Designing a minibinder against the ParE1/3/4 toxin

The starting design is a 77-residue helical minibinder that sits against the bacterial toxin ParE1/3/4 using its first and third helices.

Target: MIDKYKITIPSVVKQDIEEIILYYQKDRNDYARQVYDRLVFRIQTLETFPEKGRIVPELQKNNIIGIREVVESYWRIIYRIENDSVIILAVIDGRRNLDDILIRKLKRKFA

Starting binder: DEEERREASRQLEAIIAFLQSPSPETREAAREAYRTLERLARSSSDEELAEEIRNLLDILLILMSWRERRRRRRRRQ

Structure prediction before any mutation:
């Protein structure tokens, strides 16, 4: 039984968060700080009971590990549970075209 | 390993081609590319590259699941 999971935030996910914050800093610096604090807090709650996030039904057919999400406002925090760790996969704007965002992330990785 | 990075990049382009222009041909190429990337992540001694590929494959699973969800909704309507 695992009481507390280790949270892993890869550098590409840190870039996701930075892009979100920079977008708001142009016009609403106070709001940008609040968004940062809320995202970090929401991610930290995954240390306990990370299974609380919704399993994306379509992913269950292709990945037994299961990819899950929790939502903070319209930001979707995508993650998976691996042994005693929670690995954050992406932080994305749920209102935008997800295909374009994810393809851009893929191209950035190898461009 | 530079050869492995170029191989990974070629396979990724096949998958992006499918995502942007779906067809039976691009779907088959994308499936093969996915399998090749899986093998590369398992066999590579370059730990940084292997981790990058695993992250890429997780992102691809998310995209494919969302595309499948849209197709199922259209068929049910």
């Amino acid at each position: 039984m695992i009481d507390k999971y280790k949270i892993t935030i890869p550098s590409v996910v840190k870039q996701d968060i930075e892009e979100i914050i920079l977008y708001y800093q142009k016009d609403r610096n106070d709001y940008a700080r609040q968004v940062y604090d809320r995202l970090v807090f929401r991610i930290q709650t995954l240390e306990t009971f990370p299974e609380k996030g919704r399993i994306v039904p379509e992913l269950q057919k292709n990945n037994i590990i299961g990819i899950r999400e929790v939502v903070e406002s319209y930001w979707r925090i995508i993650y998976r549970i691996e042994n005693d760790s929670v690995i954050i996969l992406a932080v994305i704007d749920g209102r935008r075209n997800l295909d374009d965002i994810l393809i851009r992330k893929l191209k950035r990785k190898f461009a | 390993d530079e050869e492995e990075r170029r191989e990974a990049s070629r396979q990724l382009e096949a998958i992006i081609a499918f995502l942007q222009s779906p067809s039976p041909e691009t779907r088959e190429a994308a499936r093969e590319a996915y399998r090749t990337l899986e093998r590369l992540a398992r066999s590579s001694s370059d730990e940084e590259l292997a981790e990058e590929i695993r992250n890429l494959l997780d992102i691809l699973l998310i995209l494919m699941s969302w595309r499948e969800r849209r197709r199922r909704r259209r068929r049910r309507q």

The binder's Ala8, Leu12, Leu49 and Leu56 gather around Phe110, near the target's C-terminus. Farther along helix 3, Ile59, Ile62, Leu63 and Trp66 cover a hydrophobic surface that includes the target's Ile78, Leu98, Leu102 and Leu106. Salt bridges link binder Asp58 to target Arg80, and binder Arg67 and Arg70 to target Asp99.

The structures here are modeled, so every effect on binding is a prediction, not a measurement. Each design is built from and compared with the parent, the best binder so far. Edits always name binder residues.

1. Asp1Ser + Ile59Leu is predicted to strengthen binding. Binder position 1 stays clear of the target, while position 59 shifts from the target's Leu102 and Leu106 to its strand residue Leu89. Binder Asn55 also gains a hydrogen bond to target Arg80. Leucine's different branching may seat helix 3 better, though it is not tested alone. Both edits carry forward.

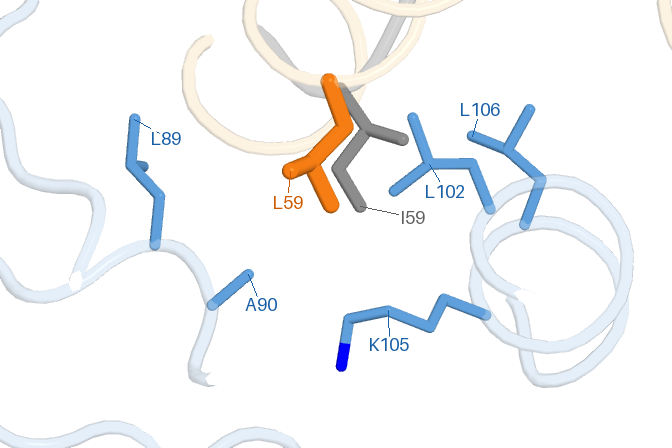
Ile59Leu near target Leu89, Leu102 and Leu106, with the old side chain gray, the new one orange and target residues blue. The close-ups each come from a single predicted structure, whose polar contacts are dashed; the text counts only contacts that most of the models share.

2. Asp58Glu + Arg67Met + Arg72Glu is computed to be strongly unfavorable, and the model cannot place the binder reliably. In the parent, Asp58 and Arg67 form salt bridges with the target's Arg80 and Asp99. Lengthening one and removing the other's charge may outweigh any relief from moving binder position 72 to a charge opposite that of target Lys61.

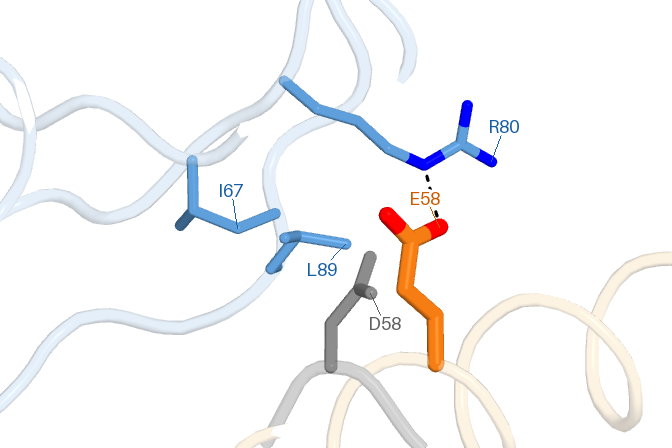
Asp58Glu with target Ile67, Arg80 and Leu89.

3. Asn55Gln + Leu59Val + Ile62Thr is predicted to weaken binding greatly, again leaving the pose uncertain. The parent's Asn55 and Leu59 rest against target Leu89, and its Ile62 against target Leu59 and Ile78. Smaller valine and polar threonine plausibly fill this greasy surface poorly.

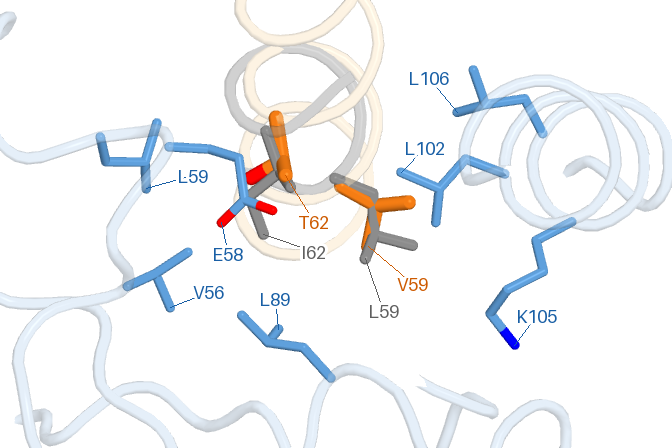
Ile62Thr and Leu59Val laid onto the parent's pose, with target Leu59, Leu89 and Leu102.

4. Ser9Glu + Trp66Phe is computed to be unfavorable. The parent's Ser9 only grazes target Lys109 and Phe110, while its Trp66 lies against target Glu58, Asn97, Leu98 and Asp99. With no dependable pose for the new design, the contacts cannot tell us why it loses.

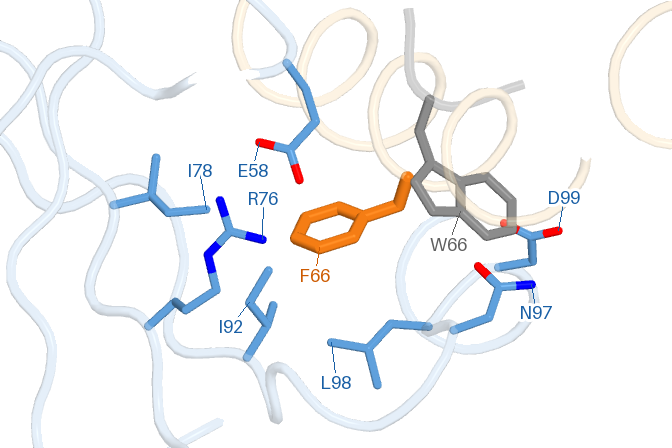
Trp66Phe with target Glu58, Asn97, Leu98 and Asp99.

5. For Ser9Glu + Glu13Asp + Glu52Arg, the prediction is much stronger binding. The binder's Glu9 now reaches target Lys109 and Phe110, and its Asp13 keeps the salt bridge to Lys109. Binder Arg52 still touches Phe110 and adds hydrogen bonds to the backbone of target Phe110 and Ala111. Arginine can donate such bonds where glutamate cannot, which may help secure the target's tail. All three edits join the parent.

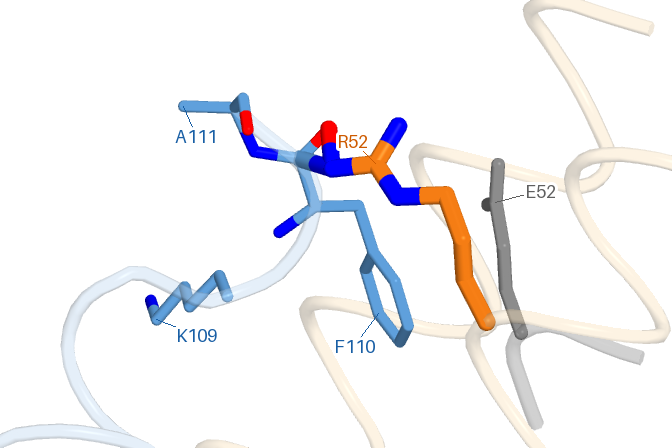
Glu52Arg with target Lys109, Phe110 and Ala111.

6. Leu12Val + Leu63Gly + Trp66Phe is predicted to weaken binding sharply. Binder Val12 keeps leucine's partners, and Phe66 meets target Arg76 and Leu98. Gly63, however, gives up target Leu98 and Asp99 and scarcely reaches Leu102. Glycine removes a hydrophobic side chain and tends to destabilize helices, making it a likely contributor.

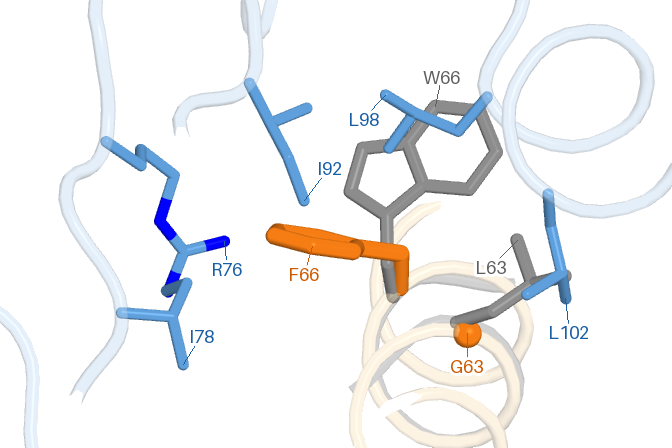
Trp66Phe and Leu63Gly with target Arg76, Leu98 and Leu102, the old binder laid onto the new pose.

7. Asn55His + Ser65Ala + Trp66Phe is computed to be favorable. Binder His55 trades the hydrogen bond with target Arg80 for one to the backbone of target Leu89, and its ring reaches target Pro10. Ala65 loses a hydrogen bond to target Asn62 but gains contact with target Leu59. Phe66 retains only target Leu98. Phenylalanine also appears in designs 4 and 6, so the gain may owe more to its companions. All three are kept.

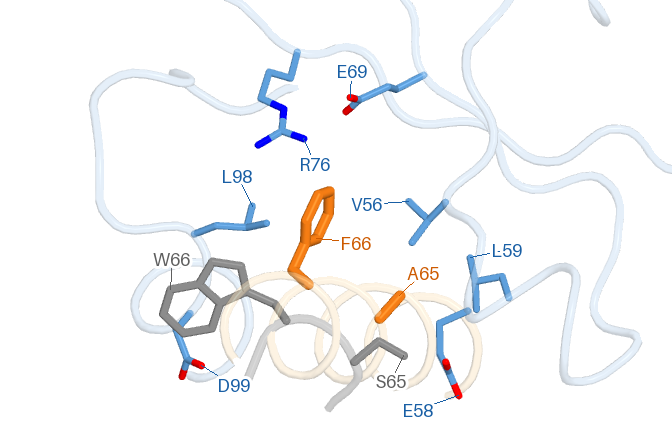
Trp66Phe and Ser65Ala with target Glu58, Leu59 and Leu98.

8. Arg52Lys + Leu60Val + Ala65Val brings a large predicted loss of binding. Binder Lys52 keeps target Phe110 but loses target Val12 and the hydrogen bond to the Lys109 backbone. Binder Val60 gains a firmer touch on target Leu106, while Val65 lets go of target Glu58. Positive charge alone may be insufficient at 52, and both valines are poorer helix formers than the residues they replace.

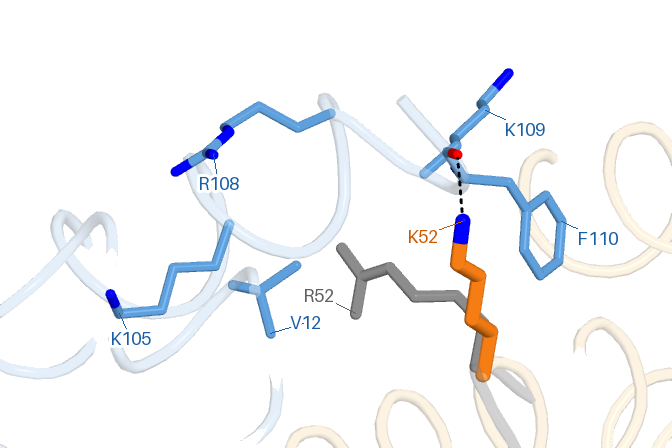
Arg52Lys with target Val12, Lys109 and Phe110.

9. Leu12Val + Gln20Lys is computed to be unfavorable. Binder Val12 still touches target Lys109 and Phe110, so its contacts explain little. Where the binder's Gln20 merely brushed target Lys107, Lys20 puts one positive charge beside another, a possible source of repulsion.

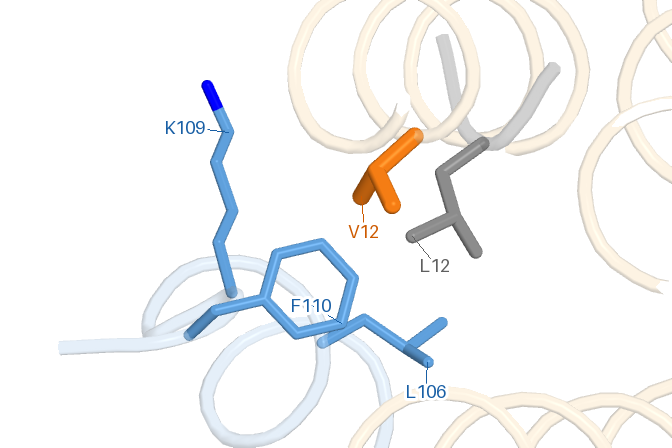
Leu12Val with target Leu106, Lys109 and Phe110.

10. With Gln20Lys + Arg74Glu, predicted binding is far weaker. Binder Lys20 again sits near target Lys107, and position 74 makes no lasting contact in either form. The binder's Glu9, Leu12 and Asp13 all lose target Lys109, suggesting that helix 1 has shifted.

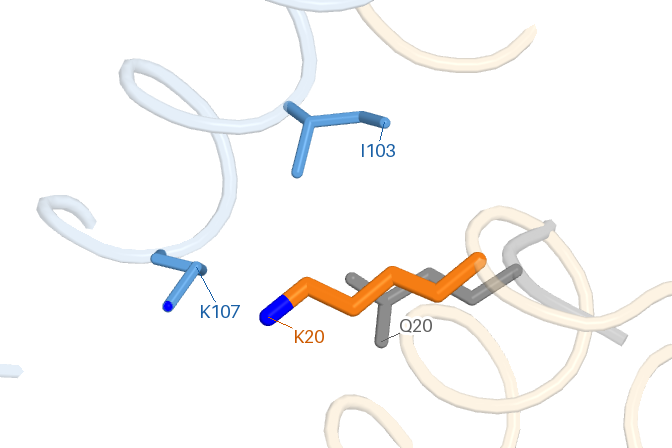
Gln20Lys with target Ile103 and Lys107.

11. Leu12Val + Leu63Gly + Arg67Lys is computed to be highly unfavorable. Binder Lys67 preserves the salt bridge to target Asp99, but Val12 now only skims target Lys109 and Phe110, and Gly63 hardly meets target Leu102. Lost hydrophobic bulk on both helices is a plausible cause.

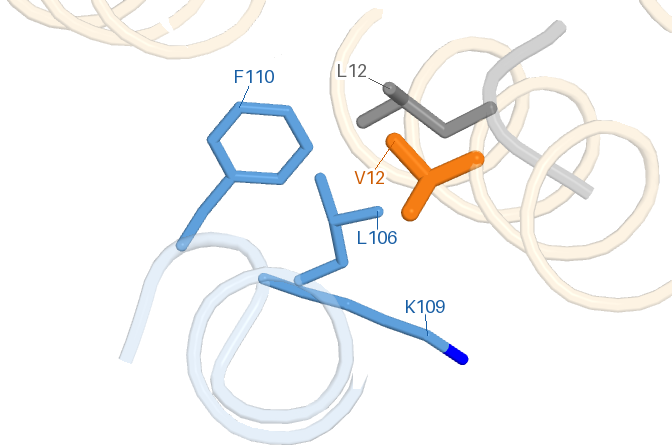
Leu12Val beside target Leu106, Lys109 and Phe110.

12. Arg35Ala + Leu57Gln + Leu60Tyr is predicted to strengthen binding. Binder positions 35 and 57 stay off the target, and Tyr60 grazes target Leu106 just as leucine did, so direct contacts do not explain the gain. The effect may be indirect: binder Leu59 gains target Leu106, binder Leu63 gains target Ile103, and binder Arg70 forms a salt bridge to target Asp99. This becomes the parent.

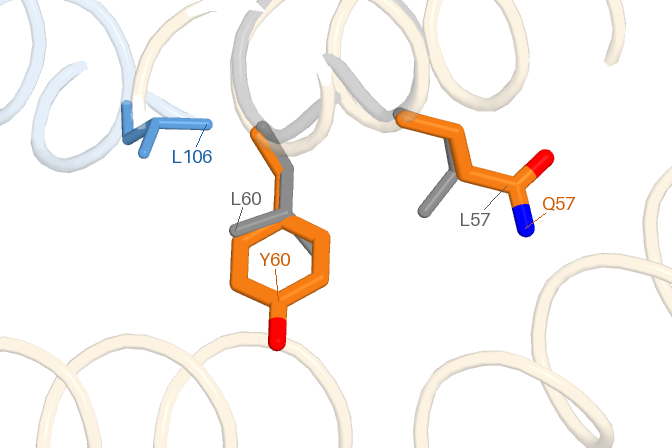
Leu60Tyr and Leu57Gln with target Leu106.

13. Gln20Lys + Ile62Leu is computed to be unfavorable. Binder Leu62 keeps target Ile78 but exchanges target Ile67 and Leu89 for Leu102. Isoleucine's shape may suit these strands better, although the binder's Lys20, once more near target Lys107, could account for the loss.

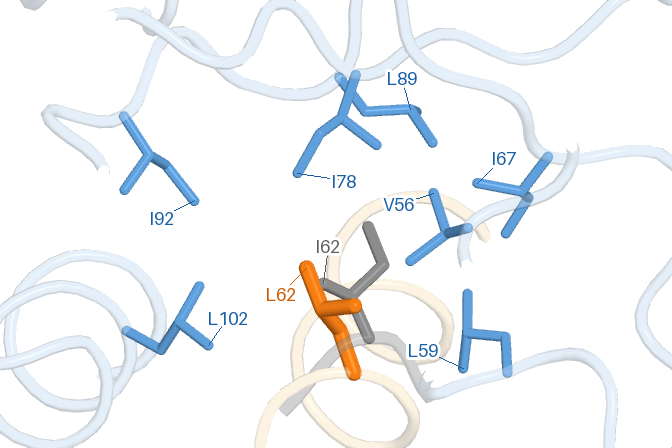
Ile62Leu with target Ile67, Ile78, Leu89 and Leu102.

14. Leu19Ile + Leu61Ile is predicted to weaken binding substantially. Locally, both gain: binder Ile19 reaches target Ile103, and binder Ile61 adds target Leu59 to its contact with Ile64. Yet the binder's Glu9, Leu12 and Asp13 release target Lys109. Branching next to the backbone may alter how the helices sit.

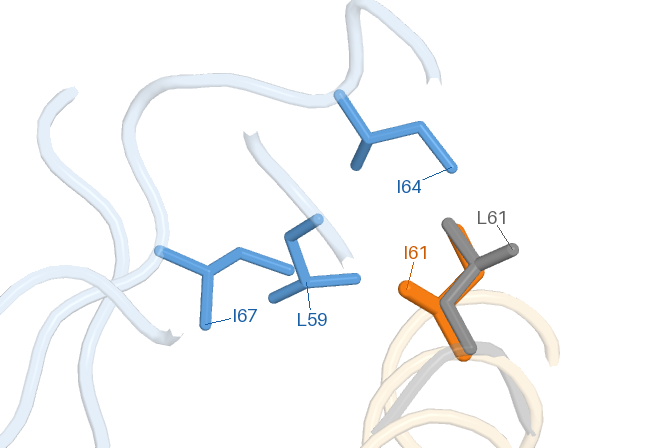
Leu61Ile with target Leu59, Ile64 and Ile67.

15. Leu12Val + Leu19Ile + Gln20Lys is computed to be very unfavorable. Binder Ile19 again finds target Ile103, but Val12 loses target Lys109, as does the Asp13 salt bridge, and Lys20 approaches target Lys107. Together these helix 1 edits appear to loosen the hold on the target's tail.

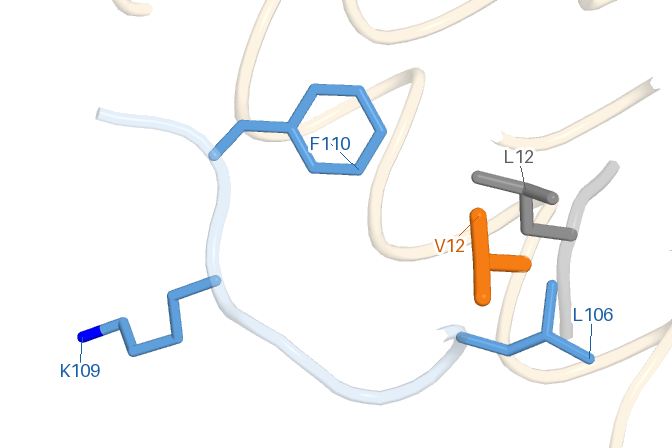
Leu12Val near target Leu106, Lys109 and Phe110.

16. For Leu49Ala + Leu61Ile + Arg67Lys, the model predicts much weaker binding. Binder Ala49 is almost out of reach of target Phe110, and Ile61 makes only glancing contact with target Leu59 and Ile64. Binder Lys67 still pairs with target Asp99, so poorer hydrophobic packing seems the likelier cause.

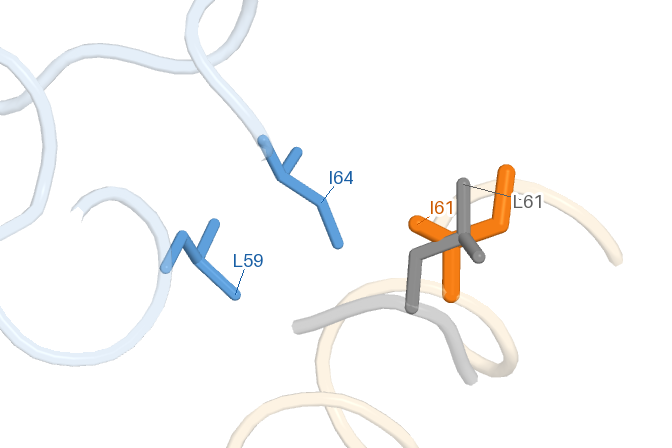
Leu61Ile with target Leu59 and Ile64.

17. Gln20Asn + Tyr60Gln + Phe66Tyr is computed to be strongly unfavorable. Binder positions 20 and 60 remain marginal contacts, while Tyr66 adds target Glu58 and Asp99 to Leu98. At the other end, binder Arg5 loses target Phe110, and Glu9 and Leu12 lose target Lys109. The contacts do not reveal which edit is responsible.

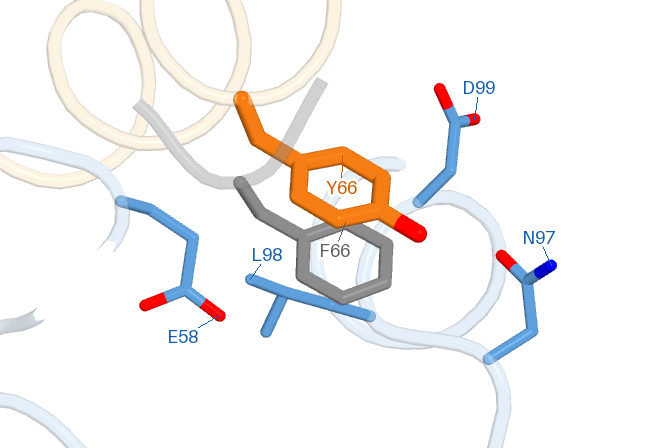
Phe66Tyr with target Glu58, Leu98 and Asp99.

18. Gln20Lys + Leu61Ile is predicted to weaken binding greatly. Binder Lys20 neighbors target Lys107, and Ile61 touches target Leu59 and Ile64. Binder Leu12 and Asp13 lose target Lys109, and His55 loses target Pro10. Every design carrying either edit falls behind its parent, though neither is tested alone.

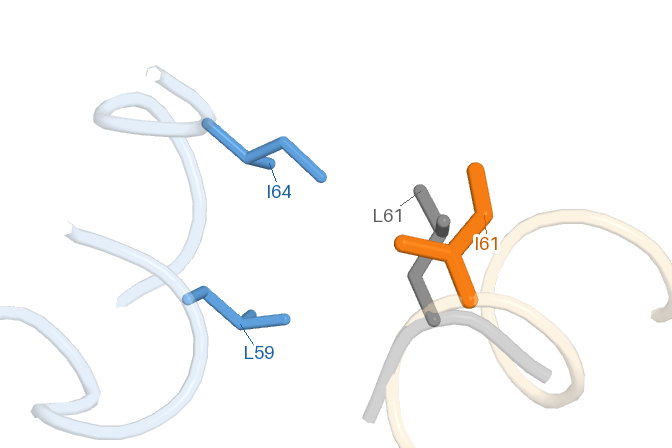
Leu61Ile beside target Leu59 and Ile64.

The best overall is design 12, which accumulates the edits of designs 1, 5, 7 and 12. It has a confidently modeled interface and is predicted to bind far more strongly than the start.

Final binder: SEEERREAERQLDAIIAFLQSPSPETREAAREAYATLERLARSSSDEELAERIRHLQDLYLILMAFRERRRRRRRRQ

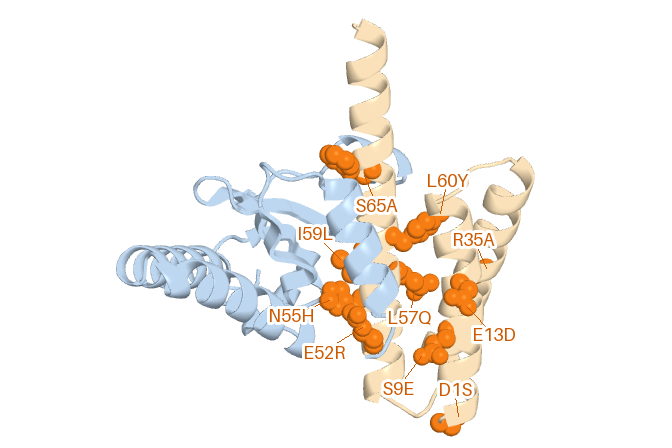
The final complex, with the target pale blue, the binder pale orange and side chains that differ from the start as orange spheres.

The predictions favor a binder that holds both the target's tail and its hydrophobic face. At the tail, they favor leucines at binder positions 12, 49 and 56 around target Phe110, acidic residues at 9 and 13 beside target Lys109, and arginine at 52 to hydrogen bond with the backbone.

Along the rest of helix 3, they favor His55 against target Pro10 and Leu89, and full-sized hydrophobic side chains at Leu59, Leu61, Ile62 and Leu63. A small Ala65 fits by target Leu59, and Phe66 covers target Leu98. Charge pairs flank this surface, with binder Asp58 facing target Arg80 and binder Arg67 and Arg70 facing target Asp99.

The predictions disfavor shrinking the binder's hydrophobic anchors, glycine at 63, isoleucine at 19 or 61, and lysine at 20 beside target Lys107. Since all these edits come in combinations, the pattern is better supported than any single substitution.